Engineer: The target is an EthD domain-containing protein from Sphingobium sp. SA916: MYVSLAFLKRNPNLTQQEFMDYWINVHAPMCRRILQPFGCRRYTATFPVASSAQATEGLGLDAVVQLAFDTKEQMEEALASPDFGVEERRKSSAHVFDLTAMRDMVGREHDALL

The starting minibinder, our first template, is: MLERLAEAALAPHADDPRAREYLRLSRRYARELDGTDDVFVMNRLMFAVDNVAERVGLPDPIYREVSAALDRFWAEWRARRARRRR

Co-folded model of the target and the binder:
């Protein structure tokens, strides 16, 4: 399975709670509609557990977002799809994240429990 | 191409310091975007360009002009990619 991991900071204009709420209720539902026709197997966000300065400061991240596909080609077609780069998604992404701080990794996932 | 489209879109707003700052900060992303056919690089850089617009506080009417230029660039980039993959 091919996965993209995005290492993200929230837009500094948002509190952590506002960031999580916007991603879950606004951003992800829109992006899910774009991704599903291309065979996206997983679209998740992992948010740090609140209340630990070590957990938050140690990584300097507000979320890790995963996209998972069966093949690299399916992932590339999804990311090259018309709706993936249009104003609606771009503006939503700019509202929720600081994308100048984004780092990512594309790789193959091994699930040792399967 | 994106640099030219953005310059053309913002020519009527040349007196606005936020439009000038947007062009200054986005130029390197635009140049790198013109040279890539890697979709992961394209997505990262194209979204960074919109963060520049938000960071400089680009007014909505001016943002609509540069956003239309980005939409045109995105469509043309996708068309080039499709031709290369045939």
């Amino acid at each position: 399975m091919y996965v993209s991991l995005a290492f993200l900071k929230r837009n500094p204009n948002l509190t952590q709670q506002e960031f999580m709420d916007y991603w879950i209720n606004v951003h992800a539902p829109m992006c899910r509609r774009i991704l599903q026709p291309f065979g996206c197997r997983r679209y998740t966000a992992t948010f740090p557990v609140a209340s630990s300065a070590q957990a938050t400061e140690g990584l300097g991240l507000d979320a890790v977002v995963q996209l998972a596909f069966d093949t690299k080609e399916q992932m590339e077609e999804a990311l090259a799809s018309p709706d993936f780069g249009v104003e609606e998604r771009r503006k939503s992404s700019a509202h929720v994240f600081d994308l100048t701080a984004m780092r990512d990794m594309v790789g193959r996932e091994h699930d040792a429990l399967l | 191409m994106l640099e030219r489209l953005a310059e053309a879109a913002l020519a009527p707003h040349a007196d606005d310091p936020r439009a000038r700052e947007y062009l200054r900060l986005s130029r390197r992303y635009a140049r790198e975007l013109d040279g890539t056919d890697d979709v992961f690089v394209m997505n990262r850089l194209m979204f960074a360009v919109d963060n520049v617009a938000e960071r400089v506080g680009l007014p909505d009417p001016i943002y609509r002009e540069v956003s239309a230029a980005l939409d045109r660039f995105w469509a043309e980039w996708r068309a080039r990619r499709a031709r290369r993959r045939r």

Where does it sit?

Analyst: Its third and fourth helices cover a mostly helical target surface, from E73 to V106. Binder V39, F40 and F47 meet a nonpolar patch including target L79 and F84, while binder D50 and D71 pair with target R90. All structures and outcomes here are computed, not measured.

Engineer: How does F40H+L45M affect the bound state?

Analyst: It is predicted to be stabilised, so this becomes the template. In helix 3, H40 keeps phenylalanine's packing on target M75, L79 and V106 but leaves E76. Position 45 makes no steady contact either way. Binder R44 gains a salt bridge to target D104, though neither replacement can be credited alone.

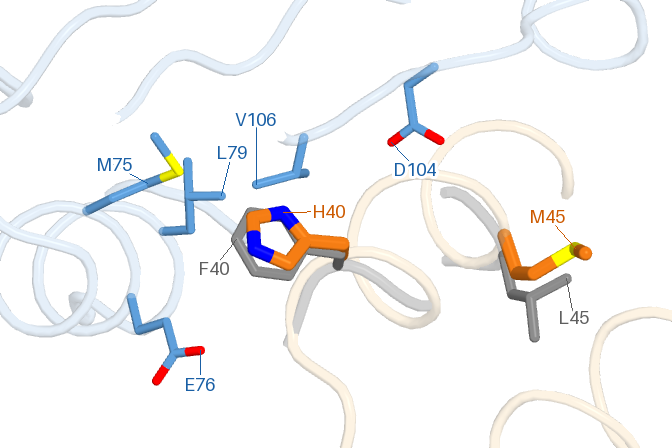
F40H+L45M near target M75, L79 and V106, with old side chains gray, new ones orange and target residues blue. Only one of the repeated predictions is pictured each time, with dashes for its possible hydrogen bonds; some don't hold up in repeat predictions, and the text doesn't count them.

Engineer: Does D50N+W74R+A82L improve binding?

Analyst: No, it is a large predicted regression, with no reliable placement. D50N removes the charge paired with target R90. In helix 4, W74R removes a ring lying on target A80, F84 and G85, while A82 has no steady contact to lose.

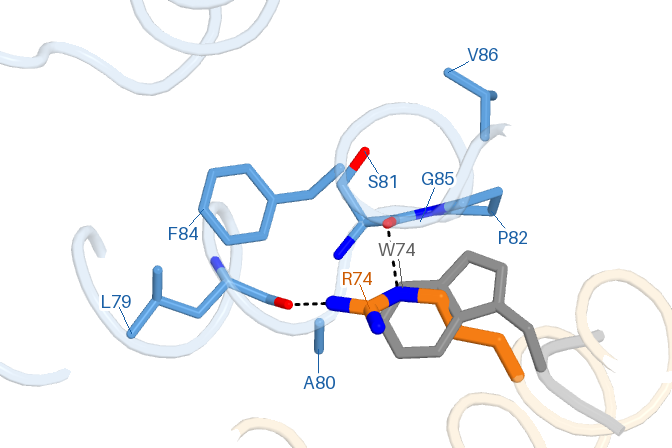
W74R beside target A80, P82, F84 and G85.

Engineer: Is R55Q+Y63Q+R78M+R81A a better binder than the template?

Analyst: It is predicted to be far poorer, and its position is uncertain. The template's R55 and R81 form salt bridges with target D98 and E77, which neutral side chains cannot. Y63's ring against target K91 and R78's hydrogen bond to the target A80 backbone also go.

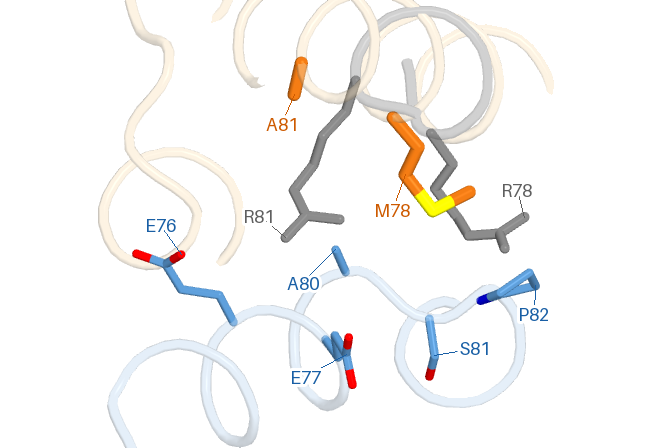
R78M+R81A near target E77, A80 and P82.

Engineer: Does Y29F+E54D+R78L leave affinity intact?

Analyst: No, predicted affinity drops. F29, in helix 2, sits closer against target T100, and D54 keeps the hydrogen bond to target N11. L78 still touches target P82 but cannot bond to the A80 backbone, a possible cost.

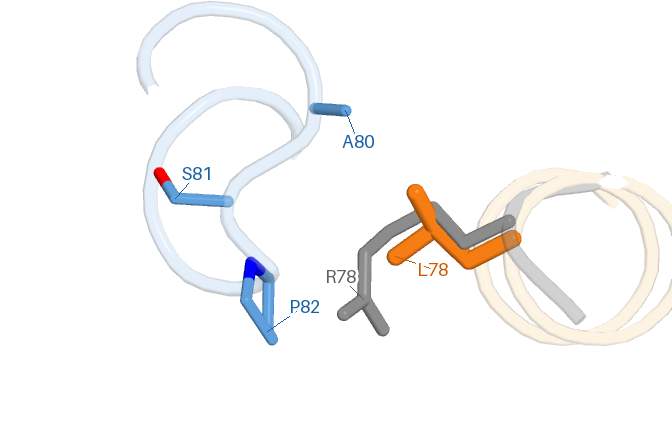
R78L against target A80, S81 and P82.

Engineer: What does R44K+E54R+R78P+R81Y do to affinity?

Analyst: It lowers predicted affinity sharply, leaving no trustworthy pose. Proline may disrupt helix 4, and Y81 lacks the charge to pair with target E77. The charge facing target N11 reverses, and the side chain reaching target D104 shortens.

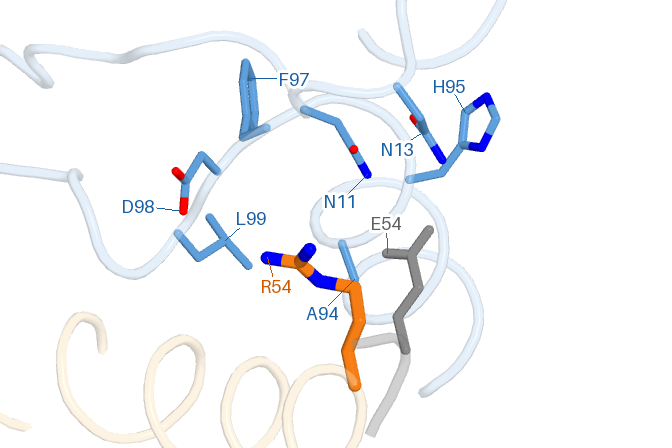
E54R near target N11, A94 and H95.

Engineer: How does the bound state respond to N51I+D71E+R81K?

Analyst: The prediction is strong destabilisation. Binder N51 hydrogen-bonds to the target backbone at A94, F97 and L99, whereas isoleucine can only pack there. E71 still pairs with target R90 but loses the E87 backbone bond while staying near that like charge. K81 lets go of target E77.

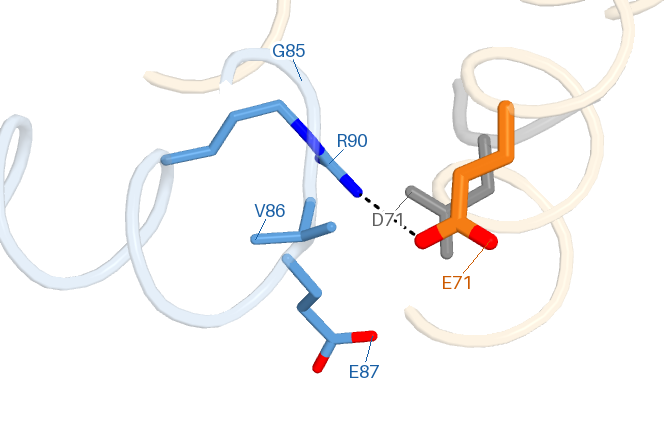
D71E beside target E87 and R90.

Engineer: Is H40I+N51Q+L70Y an improvement?

Analyst: No, it is predicted to be much worse, without a dependable pose. Glutamine may be too long for N51's backbone bonds. Tyrosine adds bulk where L70 meets target R90, and isoleucine replaces the ring on target M75.

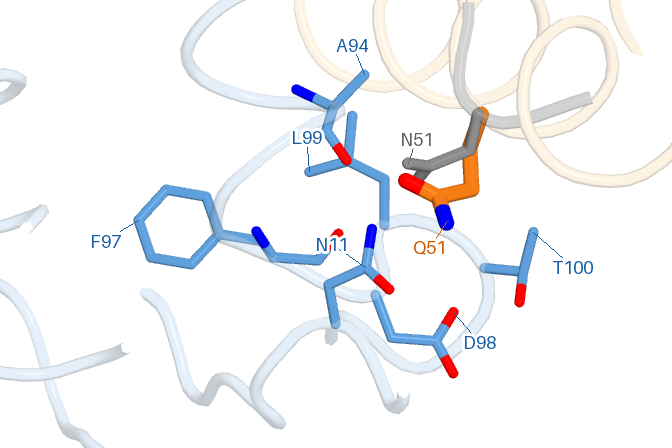
N51Q near target A94, F97 and L99.

Engineer: Does N51G+R81W make the better binder?

Analyst: No, a poorer one by prediction. W81 trades a salt bridge for packing across target E76, E77 and A80. G51 has no side chain to bond with the target backbone, and glycine tends to loosen helices.

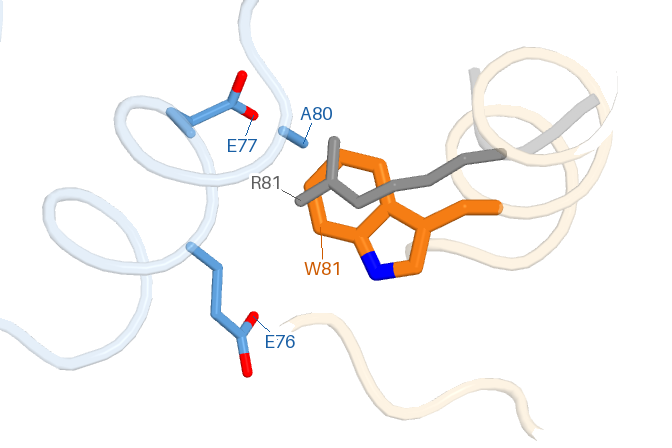
R81W against target E76, E77 and A80.

Engineer: Does affinity survive Y63F+R85K?

Analyst: No, computed affinity falls steeply. In helix 4, F63 packs on target E87 as well as K91, but nearby binder S67 loses hold of E87. K85 pairs with target E77 but no longer E76. These modest shifts do not fully explain so large a fall.

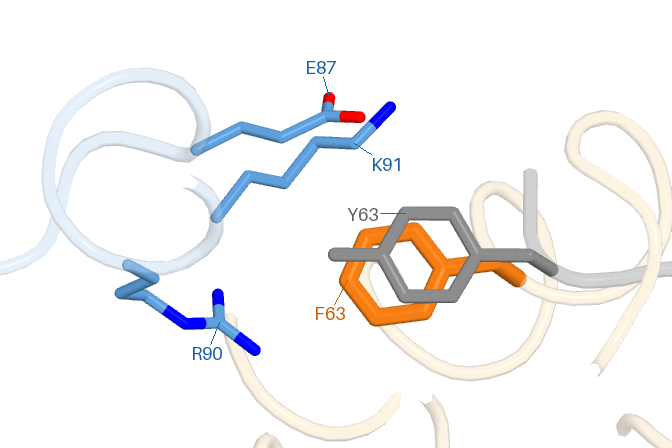
Y63F beside target E87, R90 and K91.

Engineer: What is the effect of Y29T+D71R+W74H on affinity?

Analyst: A large predicted decrease, with no settled placement. D71R puts a positive charge where aspartate pairs with target R90, inviting repulsion. Histidine offers less surface than W74 lays over target A80 and G85. Y29 only grazes target T100.

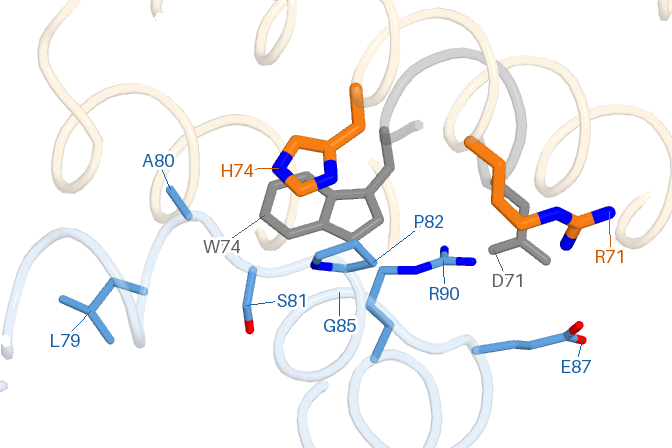
W74H+D71R near target A80, G85, E87 and R90.

Engineer: What happens to the bound state with V39T+H40D+D50P+Y63L?

Analyst: It is heavily destabilised in the prediction, and the pose is unresolved. Threonine and aspartate bring polarity and charge to the patch around target L79. Proline removes the salt bridge to target R90 and probably distorts helix 3, while L63 drops the ring against target K91.

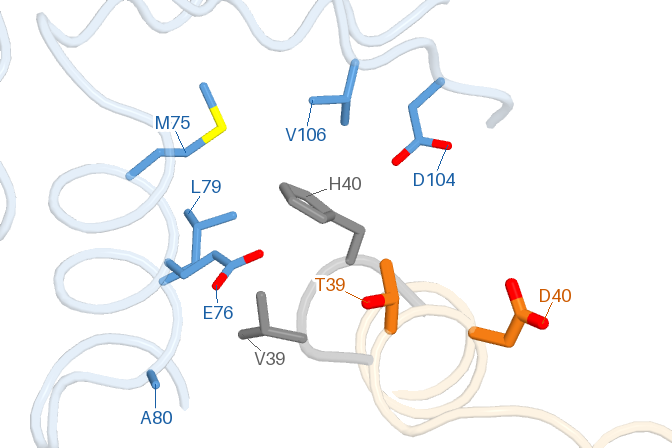
V39T+H40D laid onto the earlier design's pose, near target M75, E76 and L79.

Engineer: Does H40F+D50N+N51D improve on the template?

Analyst: No, it is a predicted regression. F40 regains target E76. N50 exchanges its salt bridge with target R90 for a backbone hydrogen bond. D51 loses asparagine's backbone bonds, plausibly because a carboxylate cannot donate to carbonyls.

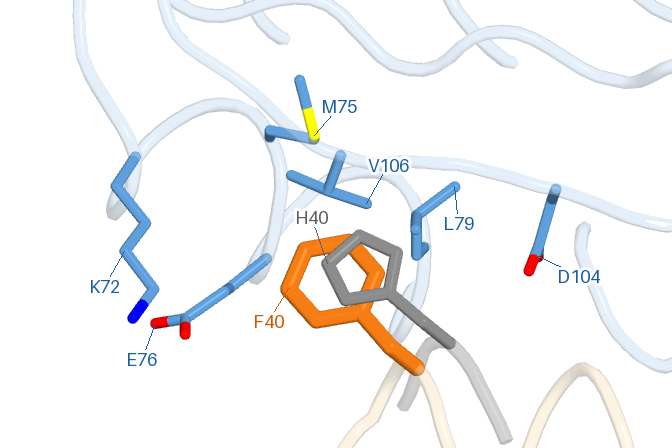
H40F against target M75, E76, L79 and V106.

Engineer: Is M46V+D71T+R81W the stronger binder?

Analyst: Yes, it is predicted to be stronger and becomes the template. In helix 3, V46 gives up target G85 and merely brushes R90. T71 hydrogen-bonds to target R90 without placing a negative charge beside E87, which may help. W81 again covers target E76, E77 and A80, hinting that glycine was the problem in N51G+R81W.

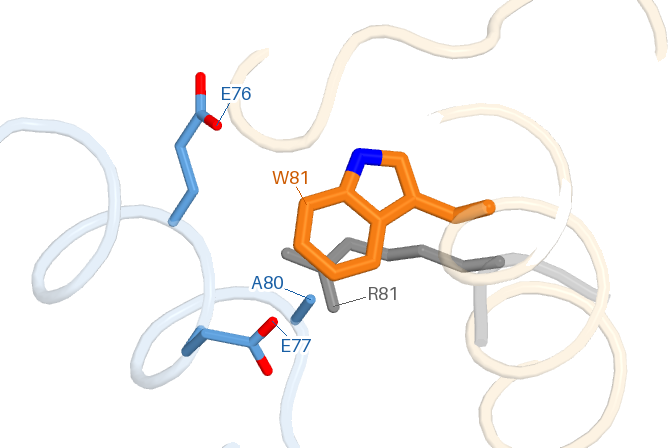
R81W alongside target E76, E77 and A80.

Engineer: Is affinity preserved with E54I+S67N+W74Y+R78Y?

Analyst: No, predicted affinity drops greatly. I54 adds packing on target K91, and N67 keeps most of serine's contacts with target E87 and R90. Y74 loses target F84, and Y78 loses the salt bridge this template makes to target E77. The main cause is unclear.

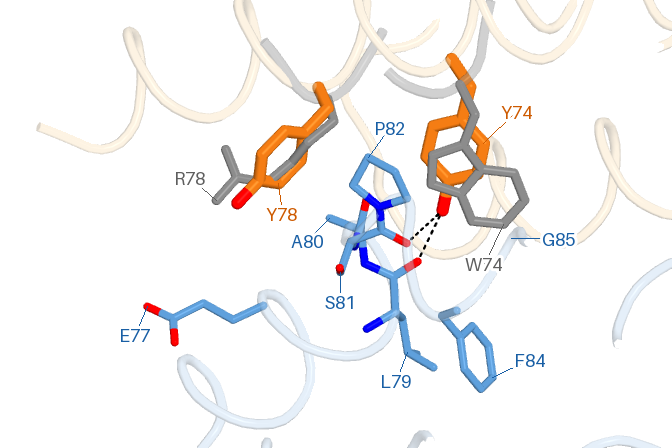
W74Y+R78Y near target E77, A80, P82 and F84.

Engineer: Which way does N43Y+A75M+W81N move affinity?

Analyst: Far down, by prediction, with no convincing pose. In helix 3, N43 bonds to the target L79 backbone and touches F84, a fit tyrosine may be too large for. N81 gives up the broad ring over target E76 and E77. A75 makes no steady contact.

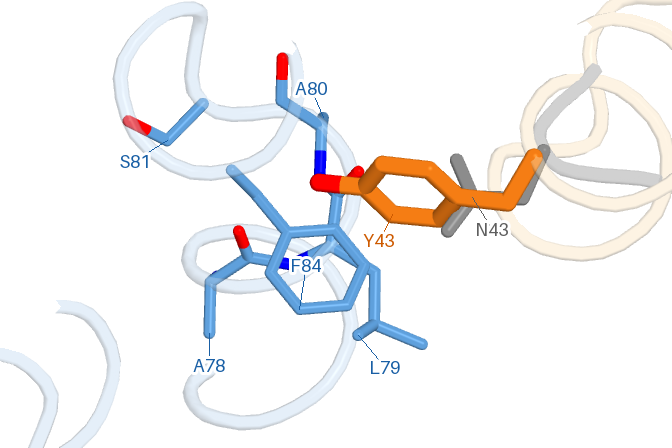
N43Y laid onto the earlier design's pose, near target L79 and F84.

Engineer: How does H40W+Y63N+T71E+W74S change the bound state?

Analyst: It is predicted to be much less stable. W40 reaches target S4 and L79, but N63 loses its packing on target E87. E71 pairs with target R90 while restoring the like charge beside E87. S74 abandons almost all of tryptophan's contacts from target A80 to G85.

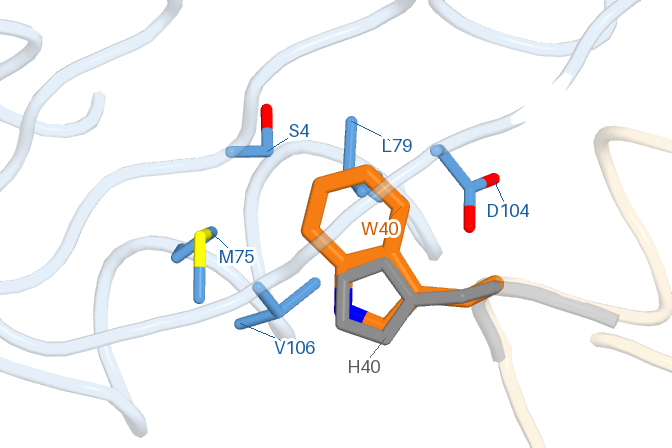
H40W beside target S4, M75, L79 and V106.

Engineer: Does Y22F+N51S+E54Y+W74R improve binding?

Analyst: Yes, it is a predicted improvement and is carried forward. Position 22, in helix 2, stays off the interface. S51 keeps the bond to the target L99 backbone, though not asparagine's others. Y54 extends from target A94 to N11 and H95, hydrogen-bonding to H95. R74 packs less than tryptophan but bonds to the target backbone at L79 and S81, so arginine there need not explain the D50N+W74R+A82L result. No single replacement is isolated.

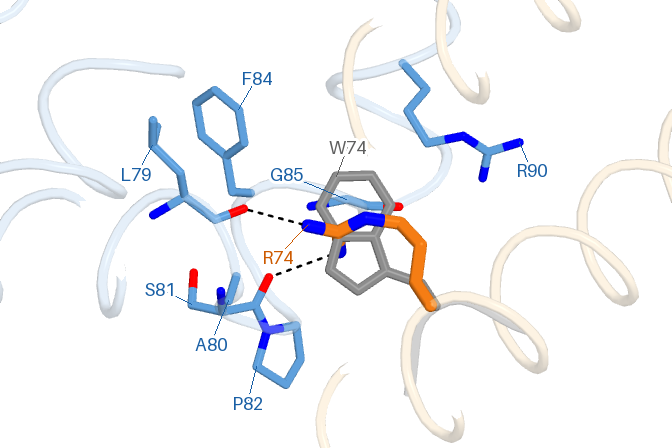
W74R near target L79, S81 and G85.

Engineer: Which design is best overall?

Analyst: That last one, with a confident interface and much better predicted binding than the start. It carries Y22F+F40H+L45M+M46V+N51S+E54Y+D71T+W74R+R81W: MLERLAEAALAPHADDPRAREFLRLSRRYARELDGTDDVHVMNRMVFAVDSVAYRVGLPDPIYREVSAALTRFRAEWRARWARRRR

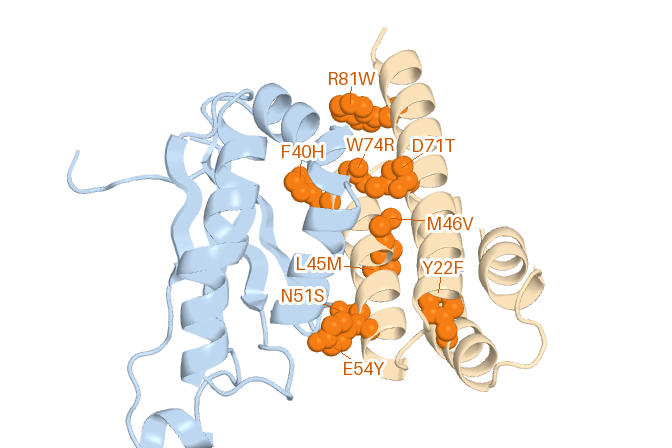
The final complex, target pale blue and binder pale orange, with side chains that differ from the start as orange spheres.

Engineer: What does this target want from a binder?

Analyst: The predictions favor covering its nonpolar patch with binder V39, F47 and a ring at 40. They favor hydrogen bonds to its backbone, from binder N43, a compact donor at 51, and tryptophan or arginine at 74. Target R90 suits binder D50, S67 and L70, with neutral threonine nearby at 71. Binder R44, R78 and R85 complement target D104 and E77, while aromatics at binder 54, 63 and 81 cover polar residues at the edges.

The less favored designs put proline in the contact helices, remove D50's charge, shrink 74, place charge at 40, or give 51 a side chain that cannot donate a hydrogen bond. Since replacements always come in groups, each preference is an inference.